Edits to a minibinder against Cellulomonas thioredoxin

The target was thioredoxin from Cellulomonas: MSTVDVTDLTFEHEVLRSDLPVVVDFWAEWCGPCRLVSPVIEELSEEYAGRVKFVKVDTEENPGLREDMRVQSIPYLAFFTGGELENGLIGARPKAVIKEAVEELLAARETQSGS

The starting binder was: PSPEFRRVLAKLRREIRYLERYIRFYNSKLRQYRRDEAILAAAGGGDDAEAVAKIREANAIIADNLAFLRGRIDRKIARIESLIAELRRIAASQ

Backbone model:
């Protein structure tokens, strides 16, 4: 299993404390466009295994995270490194756009760790 | 203002956004911690022991998260203070 389900209770451990950059996929079962993003996230999780952690948050089951992250529409991808939110992508985006954001996240990690 | 001042100011603004998010996470967890503590205090020794144990276990995880978030908050405050001092130094040199 390439992605991890994250909850209000586990977010700090799985995302904020992660040694790897983290991409957080905020979704819900009722969200049609989320179905377009899910397979892309699975593909990227395999492509970036060991370098980037991909996690999923069900916004219906985790309303605290939805509120705390100010998620106003889904799908929403939040990009974390070192416990900091570096970027967010709203809406279903092509794989190339998501991958570009992942590469920017990896570059941001190196700036934080090297400076 | 100089390019140097603008660069440091941009860093300061980014750190403030990070601090605000950590404070929001902290406050959310603190509210849940307090709610759970009230439930545990009201339960005493006579209620469903398995349900009480699950709440106590979850609340211990929340307490650990609060400590982690407090550490992040303290470090961000220190970083912000350092950036403010740097801005004052740059302004005084211009």
């Amino acid at each position: 299993m390439s992605t991890v389900d994250v909850t209000d209770l586990t977010f700090e451990h799985e995302v904020l404390r992660s040694d790897l950059p983290v991409v957080v996929d905020f979704w819900a079962e009722w969200c049609g466009p989320c179905r377009l993003v899910s397979p892309v996230i699975e593909e990227l999780s395999e492509e970036y295994a060991g370098r980037v952690k991909f996690v999923k948050v069900d916004t219906e089951e985790n309303p605290g995270l939805r509120e705390d992250m100010r998620v106003q529409s889904i799908p929403y991808l939040a990009f974390f490194t070192g416990g900091e939110l570096e970027n967010g992508l709203i809406g279903a985006r092509p794989k190339a756009v998501i991958k570009e954001a992942v590469e920017e996240l990896l570059a941001a990690r190196e700036t934080q760790s090297g400076s | 203002p100089s390019p140097e001042f603008r660069r440091v100011l941009a860093k300061l603004r980014r750190e403030i956004r990070y601090l605000e998010r950590y404070i929001r996470f902290y406050n959310s967890k603190l509210r849940q911690y307090r709610r759970d503590e009230a439930i545990l205090a009201a339960a005493g020794g006579g209620d469903d022991a398995e349900a009480v144990a699950k709440i106590r276990e979850a609340n211990a995880i929340i307490a650990d998260n609060l400590a982690f978030l407090r550490g992040r908050i303290d470090r961000k405050i220190a970083r912000i203070e350092s950036l403010i001092a740097e801005l004052r130094r740059i302004a005084a040199s211009q």

All structures and binding outcomes described here were computed predictions, not measurements.

Candidate 1 changed I to M at position 61, in the binder's second helix, where isoleucine rested against target L9. With this edit, the binder was predicted to grip about as well as before. Methionine also met L9, suggesting that either hydrophobic side chain served. The starting design remained the reference.

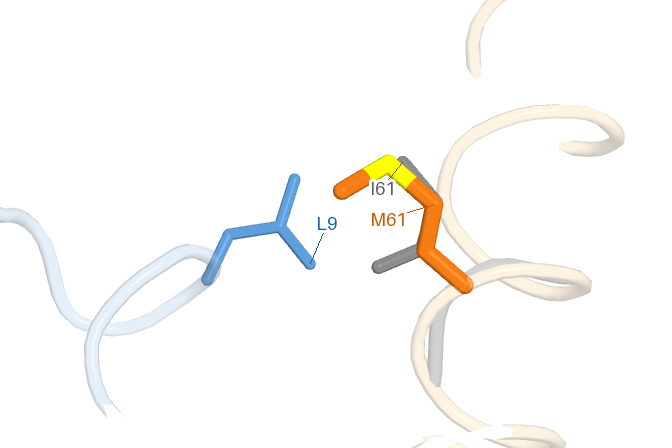
I to M at position 61 beside target L9, with the old side chain gray, the new one orange and the target blue. Throughout, dashed lines are the polar contacts of just the one model drawn; the text follows the consensus of the predictions, so the two can differ.

Candidate 2 combined F to W at position 68 with K to D at position 76. Binder F68 had lain against target L16 and R17, and K76 had formed a salt bridge with target E84. Predicted binding worsened greatly, and no reliable pose emerged. Tryptophan's bulk or repulsion between aspartate and E84 could have been responsible.

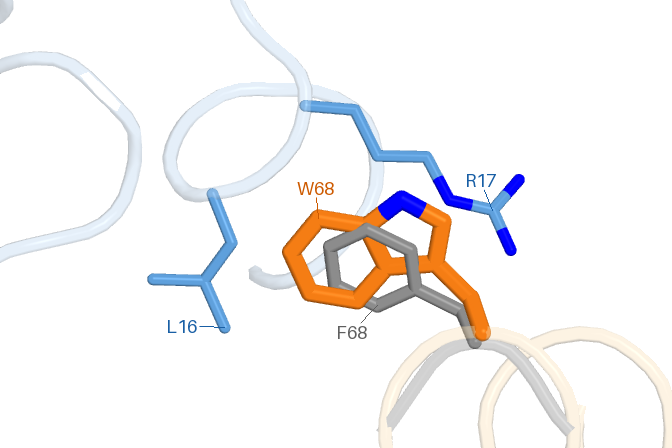
F to W at position 68, overlaid on the reference pose, with target L16 and R17.

Candidate 3 changed Y to A at position 22, in the first helix, and I to L at position 61. The tyrosine had touched target E84 and hydrogen-bonded to the G83 backbone, while the isoleucine met target L9. Upon these edits, the complex was predicted to form less readily. Its geometry was uncertain, but losing the tyrosine's hydrogen bond may have contributed.

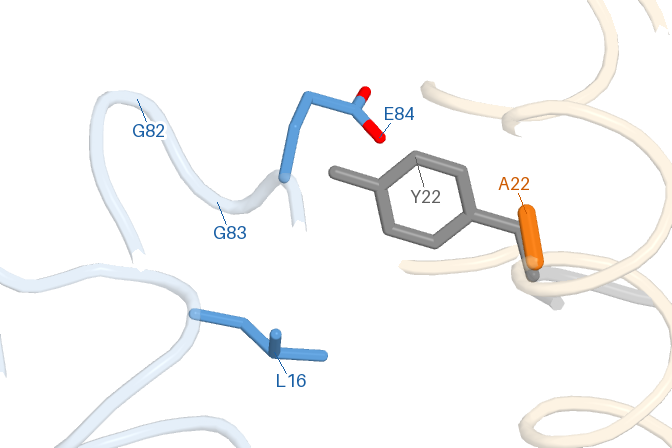
Y to A at position 22, with target L16, G82, G83 and E84.

Candidate 4 carried R to D at position 24 and K to M at position 76. The arginine had contacted target D68 and R70, hydrogen-bonding to the D68 backbone, and the lysine had paired with target E84. This binder was expected to grip far worse and could not be placed reliably. Removing two positive charges near acidic target residues was a plausible cause.

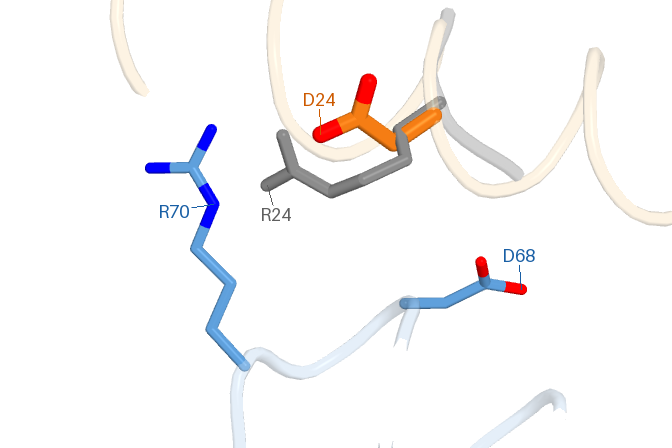
R to D at position 24, overlaid on the reference pose, with target D68 and R70.

Candidate 5 changed R to K at position 14, which had no steady contact, and F to Y at position 68, against target L16 and R17. Predicted binding improved, and this became the reference. Binder K14 formed a salt bridge with target E86, while Y68 kept the ring's packing and added a hydrogen bond to the target L16 backbone. Either gain may have outweighed the packing that binder Y22 and R24 lost with target E84 and D68, respectively.

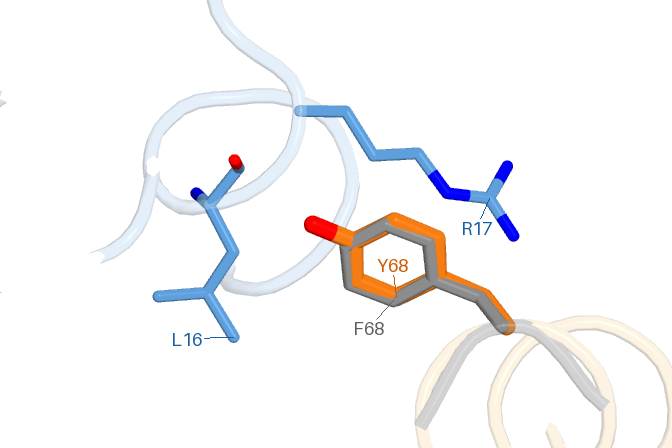
F to Y at position 68, with target L16 and R17.

Candidate 6 combined Y to H at position 18 with R to Q at position 24. The tyrosine had touched target E84 and hydrogen-bonded to E86; the arginine had engaged target R70 and the D68 backbone. The modelled complex formed less readily. Without a dependable pose, contacts could not explain the decline.

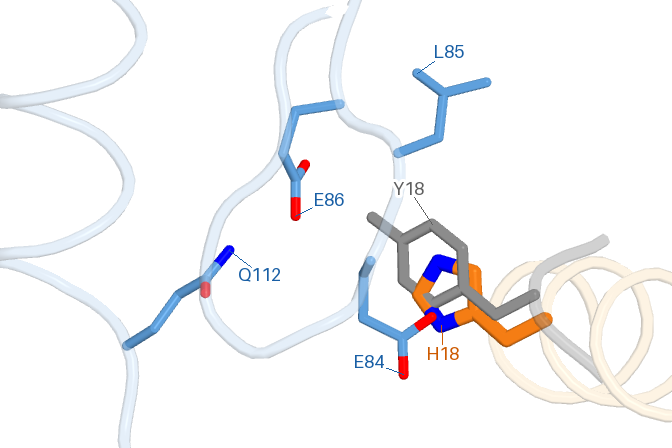
Y to H at position 18, with target E84, L85, E86 and Q112.

Candidate 7 changed F to I at position 25 and S to A at position 28. The phenylalanine had nestled among target F11, L16, D68 and M69, and the serine had hydrogen-bonded to D68. With both edits, the predicted grip was far weaker and the pose unresolved. Isoleucine may have filled the ring's space poorly, and alanine lacked the bonding hydroxyl.

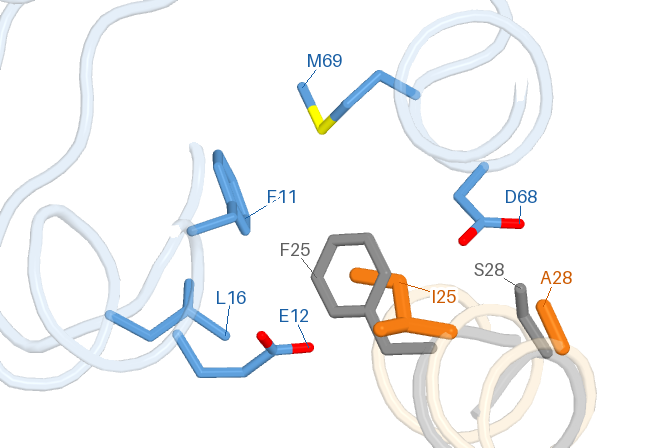
F to I at position 25 and S to A at position 28, overlaid on the reference pose, with target F11, E12, L16, D68 and M69.

Candidate 8 carried Y to R at position 22 and F to Q at position 25, replacing the partner of the target G83 backbone and the ring beside target F11 and M69. Computed binding worsened sharply, leaving no trustworthy pose. Polar glutamine probably suited that largely hydrophobic patch poorly, although the arginine could also have contributed.

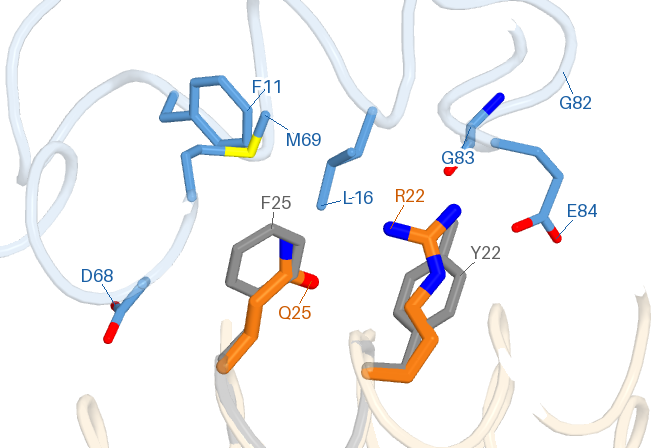
F to Q at position 25 and Y to R at position 22, overlaid on the reference pose, with target F11, L16, D68, M69, G82, G83 and E84.

Candidate 9 changed E to N at position 15, which lacked a steady contact, and Y to D at position 18, which had engaged target E84 and E86. The complex was predicted to form more readily, making this the reference. Binder N15 still had no steady partner, and D18 sat near the like charge of target E84, so the contacts did not explain the gain.

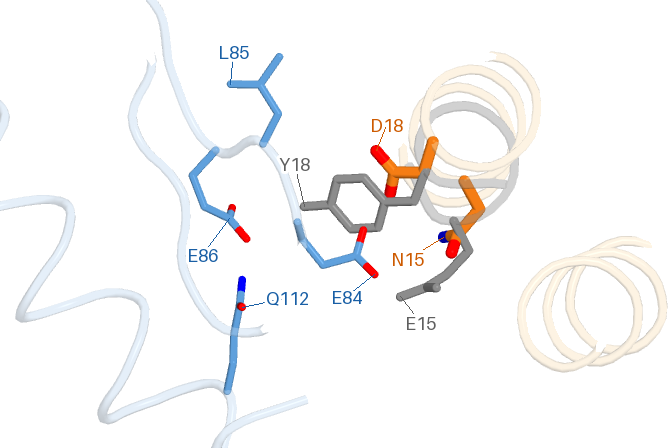
Y to D at position 18 and E to N at position 15, with target E84, L85, E86 and Q112.

Candidate 10 changed R to M at position 21, where arginine had leaned on target L85. This binder was predicted to grip better and became the reference. Methionine settled against target F80, while binder F25 exchanged target L16 for L65. An uncharged, hydrophobic side chain probably suited these nonpolar neighbours better.

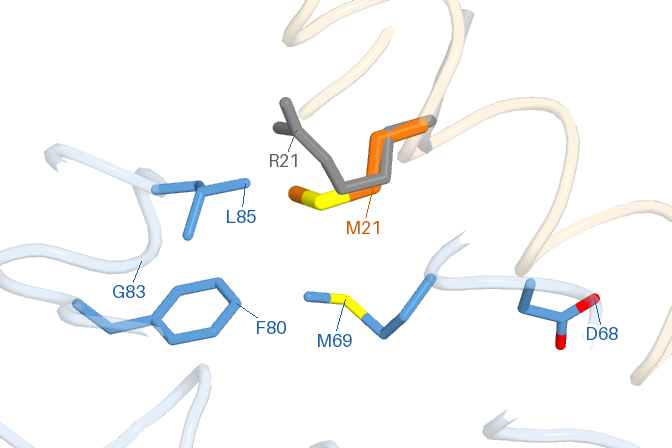
R to M at position 21, with target D68, M69, F80, G83 and L85.

Candidate 11 carried only Y to A at position 22, where tyrosine had hydrogen-bonded to the target G83 backbone. Predicted binding worsened. Alanine made no steady contact, and binder K14 lost a salt bridge with target E84. New packing by binder D18, M21 and R72 apparently did not compensate.

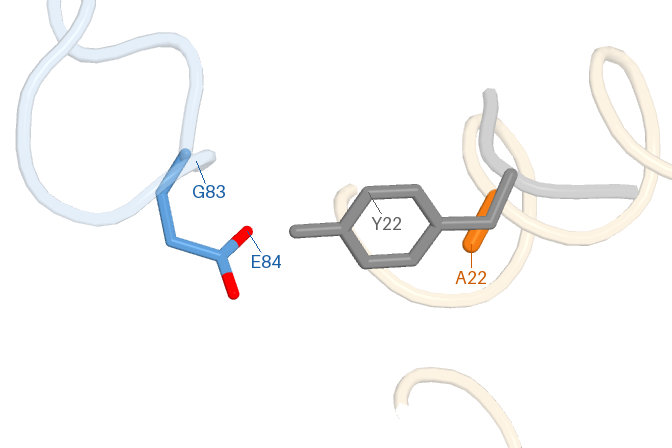
Y to A at position 22, with target G83 and E84.

Candidate 12 changed F to K at position 25, whose ring had contacted target F11, L65, D68 and M69. Upon this edit, the modelled complex formed far less readily, with no settled pose. Losing the ring and placing a charge among hydrophobic residues were the likely costs.

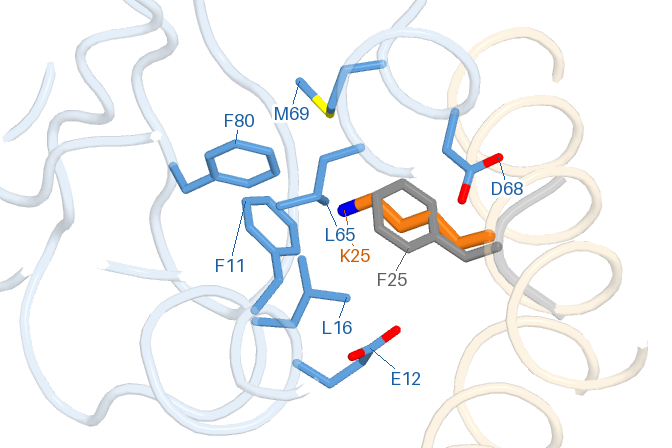
F to K at position 25, overlaid on the reference pose, with target F11, E12, L16, L65, D68, M69 and F80.

Candidate 13 combined S to V at position 28 with I to W at position 61, replacing partners of target D68 and L9, respectively. The binder was expected to grip far worse, and its placement was uncertain. Valine could not supply serine's hydrogen bond, and tryptophan may have crowded L9.

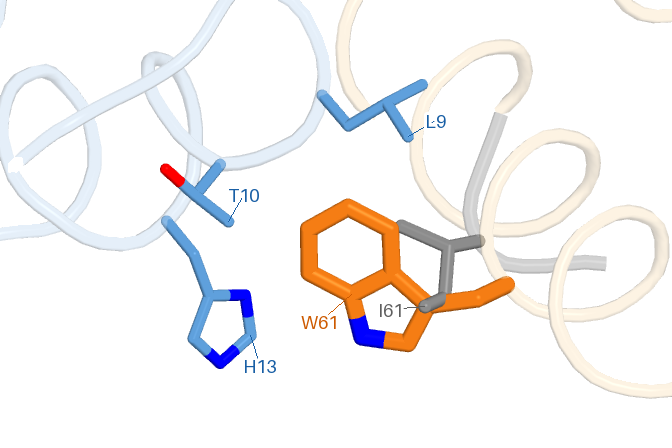
I to W at position 61, with target L9, T10 and H13.

Candidate 14 changed K to R at position 29 and R to Q at position 75. Binder K29 had hydrogen-bonded to the target D8 backbone and paired with target E12; binder R75 had no steady contact. Predicted binding improved, and this became the reference. Binder R29 kept both interactions and added a salt bridge with target D68, while Q75 remained unengaged. Arginine's broad charged group may have helped by spanning two acids, though neither edit was tested alone.

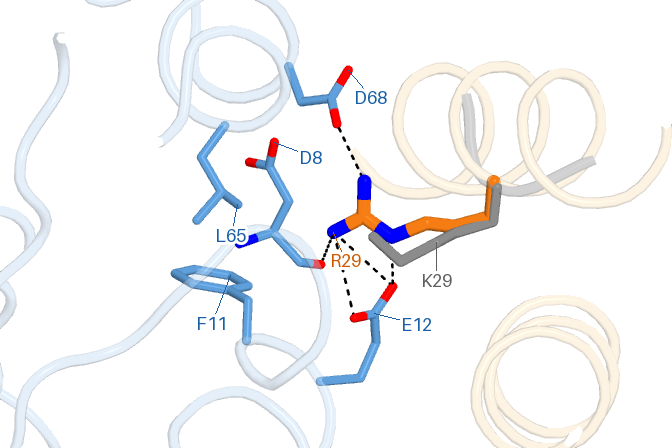
K to R at position 29, with target D8, F11, E12, L65 and D68.

Candidate 15 carried F to Y at position 25, in the patch around target F11 and M69, and I to Y at position 61, against target L9. The complex was predicted to form far less readily and had no reliable geometry. A buried hydroxyl at position 25 or excess bulk at 61 could have accounted for this.

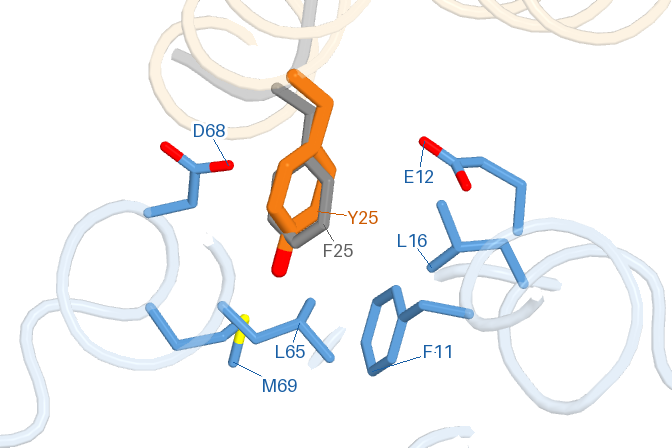
F to Y at position 25, with target F11, E12, L16, L65, D68 and M69.

Candidate 16 changed K to I at position 14 and I to F at position 62. The lysine had formed salt bridges with target E84 and E86, and the isoleucine had touched target L9. Computed binding worsened greatly. Binder F62 still met L9, but I14 had no steady partner, and binder D18 and K76 lost packing against E84. The missing salt bridges may have outweighed new contacts elsewhere, though phenylalanine's effect was not isolated.

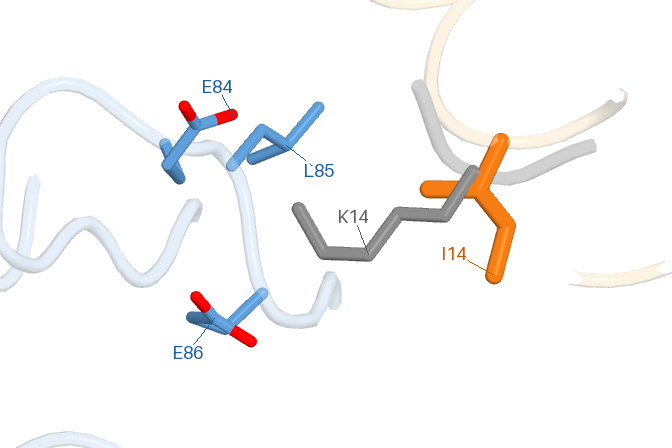
K to I at position 14, with target E84, L85 and E86.

Candidate 14 was the best design overall, with a confidently modelled interface and far better predicted binding than the start. It retained the edits giving K14, N15, D18, M21, R29, Y68 and Q75: PSPEFRRVLAKLRKNIRDLEMYIRFYNSRLRQYRRDEAILAAAGGGDDAEAVAKIREANAIIADNLAYLRGRIDQKIARIESLIAELRRIAASQ

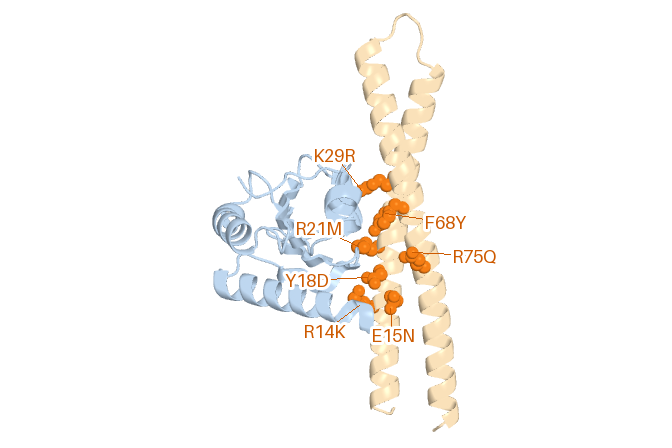
The final complex, with the target pale blue, the binder pale orange and side chains differing from the start as orange spheres.

On the binder's first helix, the predictions favored a hydrophobic centre, with F25 against target F11, L65 and M69, and M21 against target F80. Around it, they favored hydrogen-bond donors at binder positions 22, 24 and 28, facing target G83 and D68. Positive side chains suited the target's acids, with binder K14 reaching E84 and E86, and binder R29 reaching E12 and D68.

On the second helix, the favored design placed aliphatic residues at positions 58, 61 and 62 against target L9, and a tyrosine at 68 against target L16 and R17. Binder D64 paired with target R17, binder N65 and L69 met target E12, and binder R72 and K76 paired with target E84, although several of these positions were never varied.

The predictions argued most directly against lysine at binder position 25 and alanine at 22. Less conclusively, because the edits came in pairs, they disfavored the other replacements of F25, large rings at 61 or 62, tryptophan at 68, loss of the hydroxyl at 28, and loss of positive charge at 14, 24 or 76.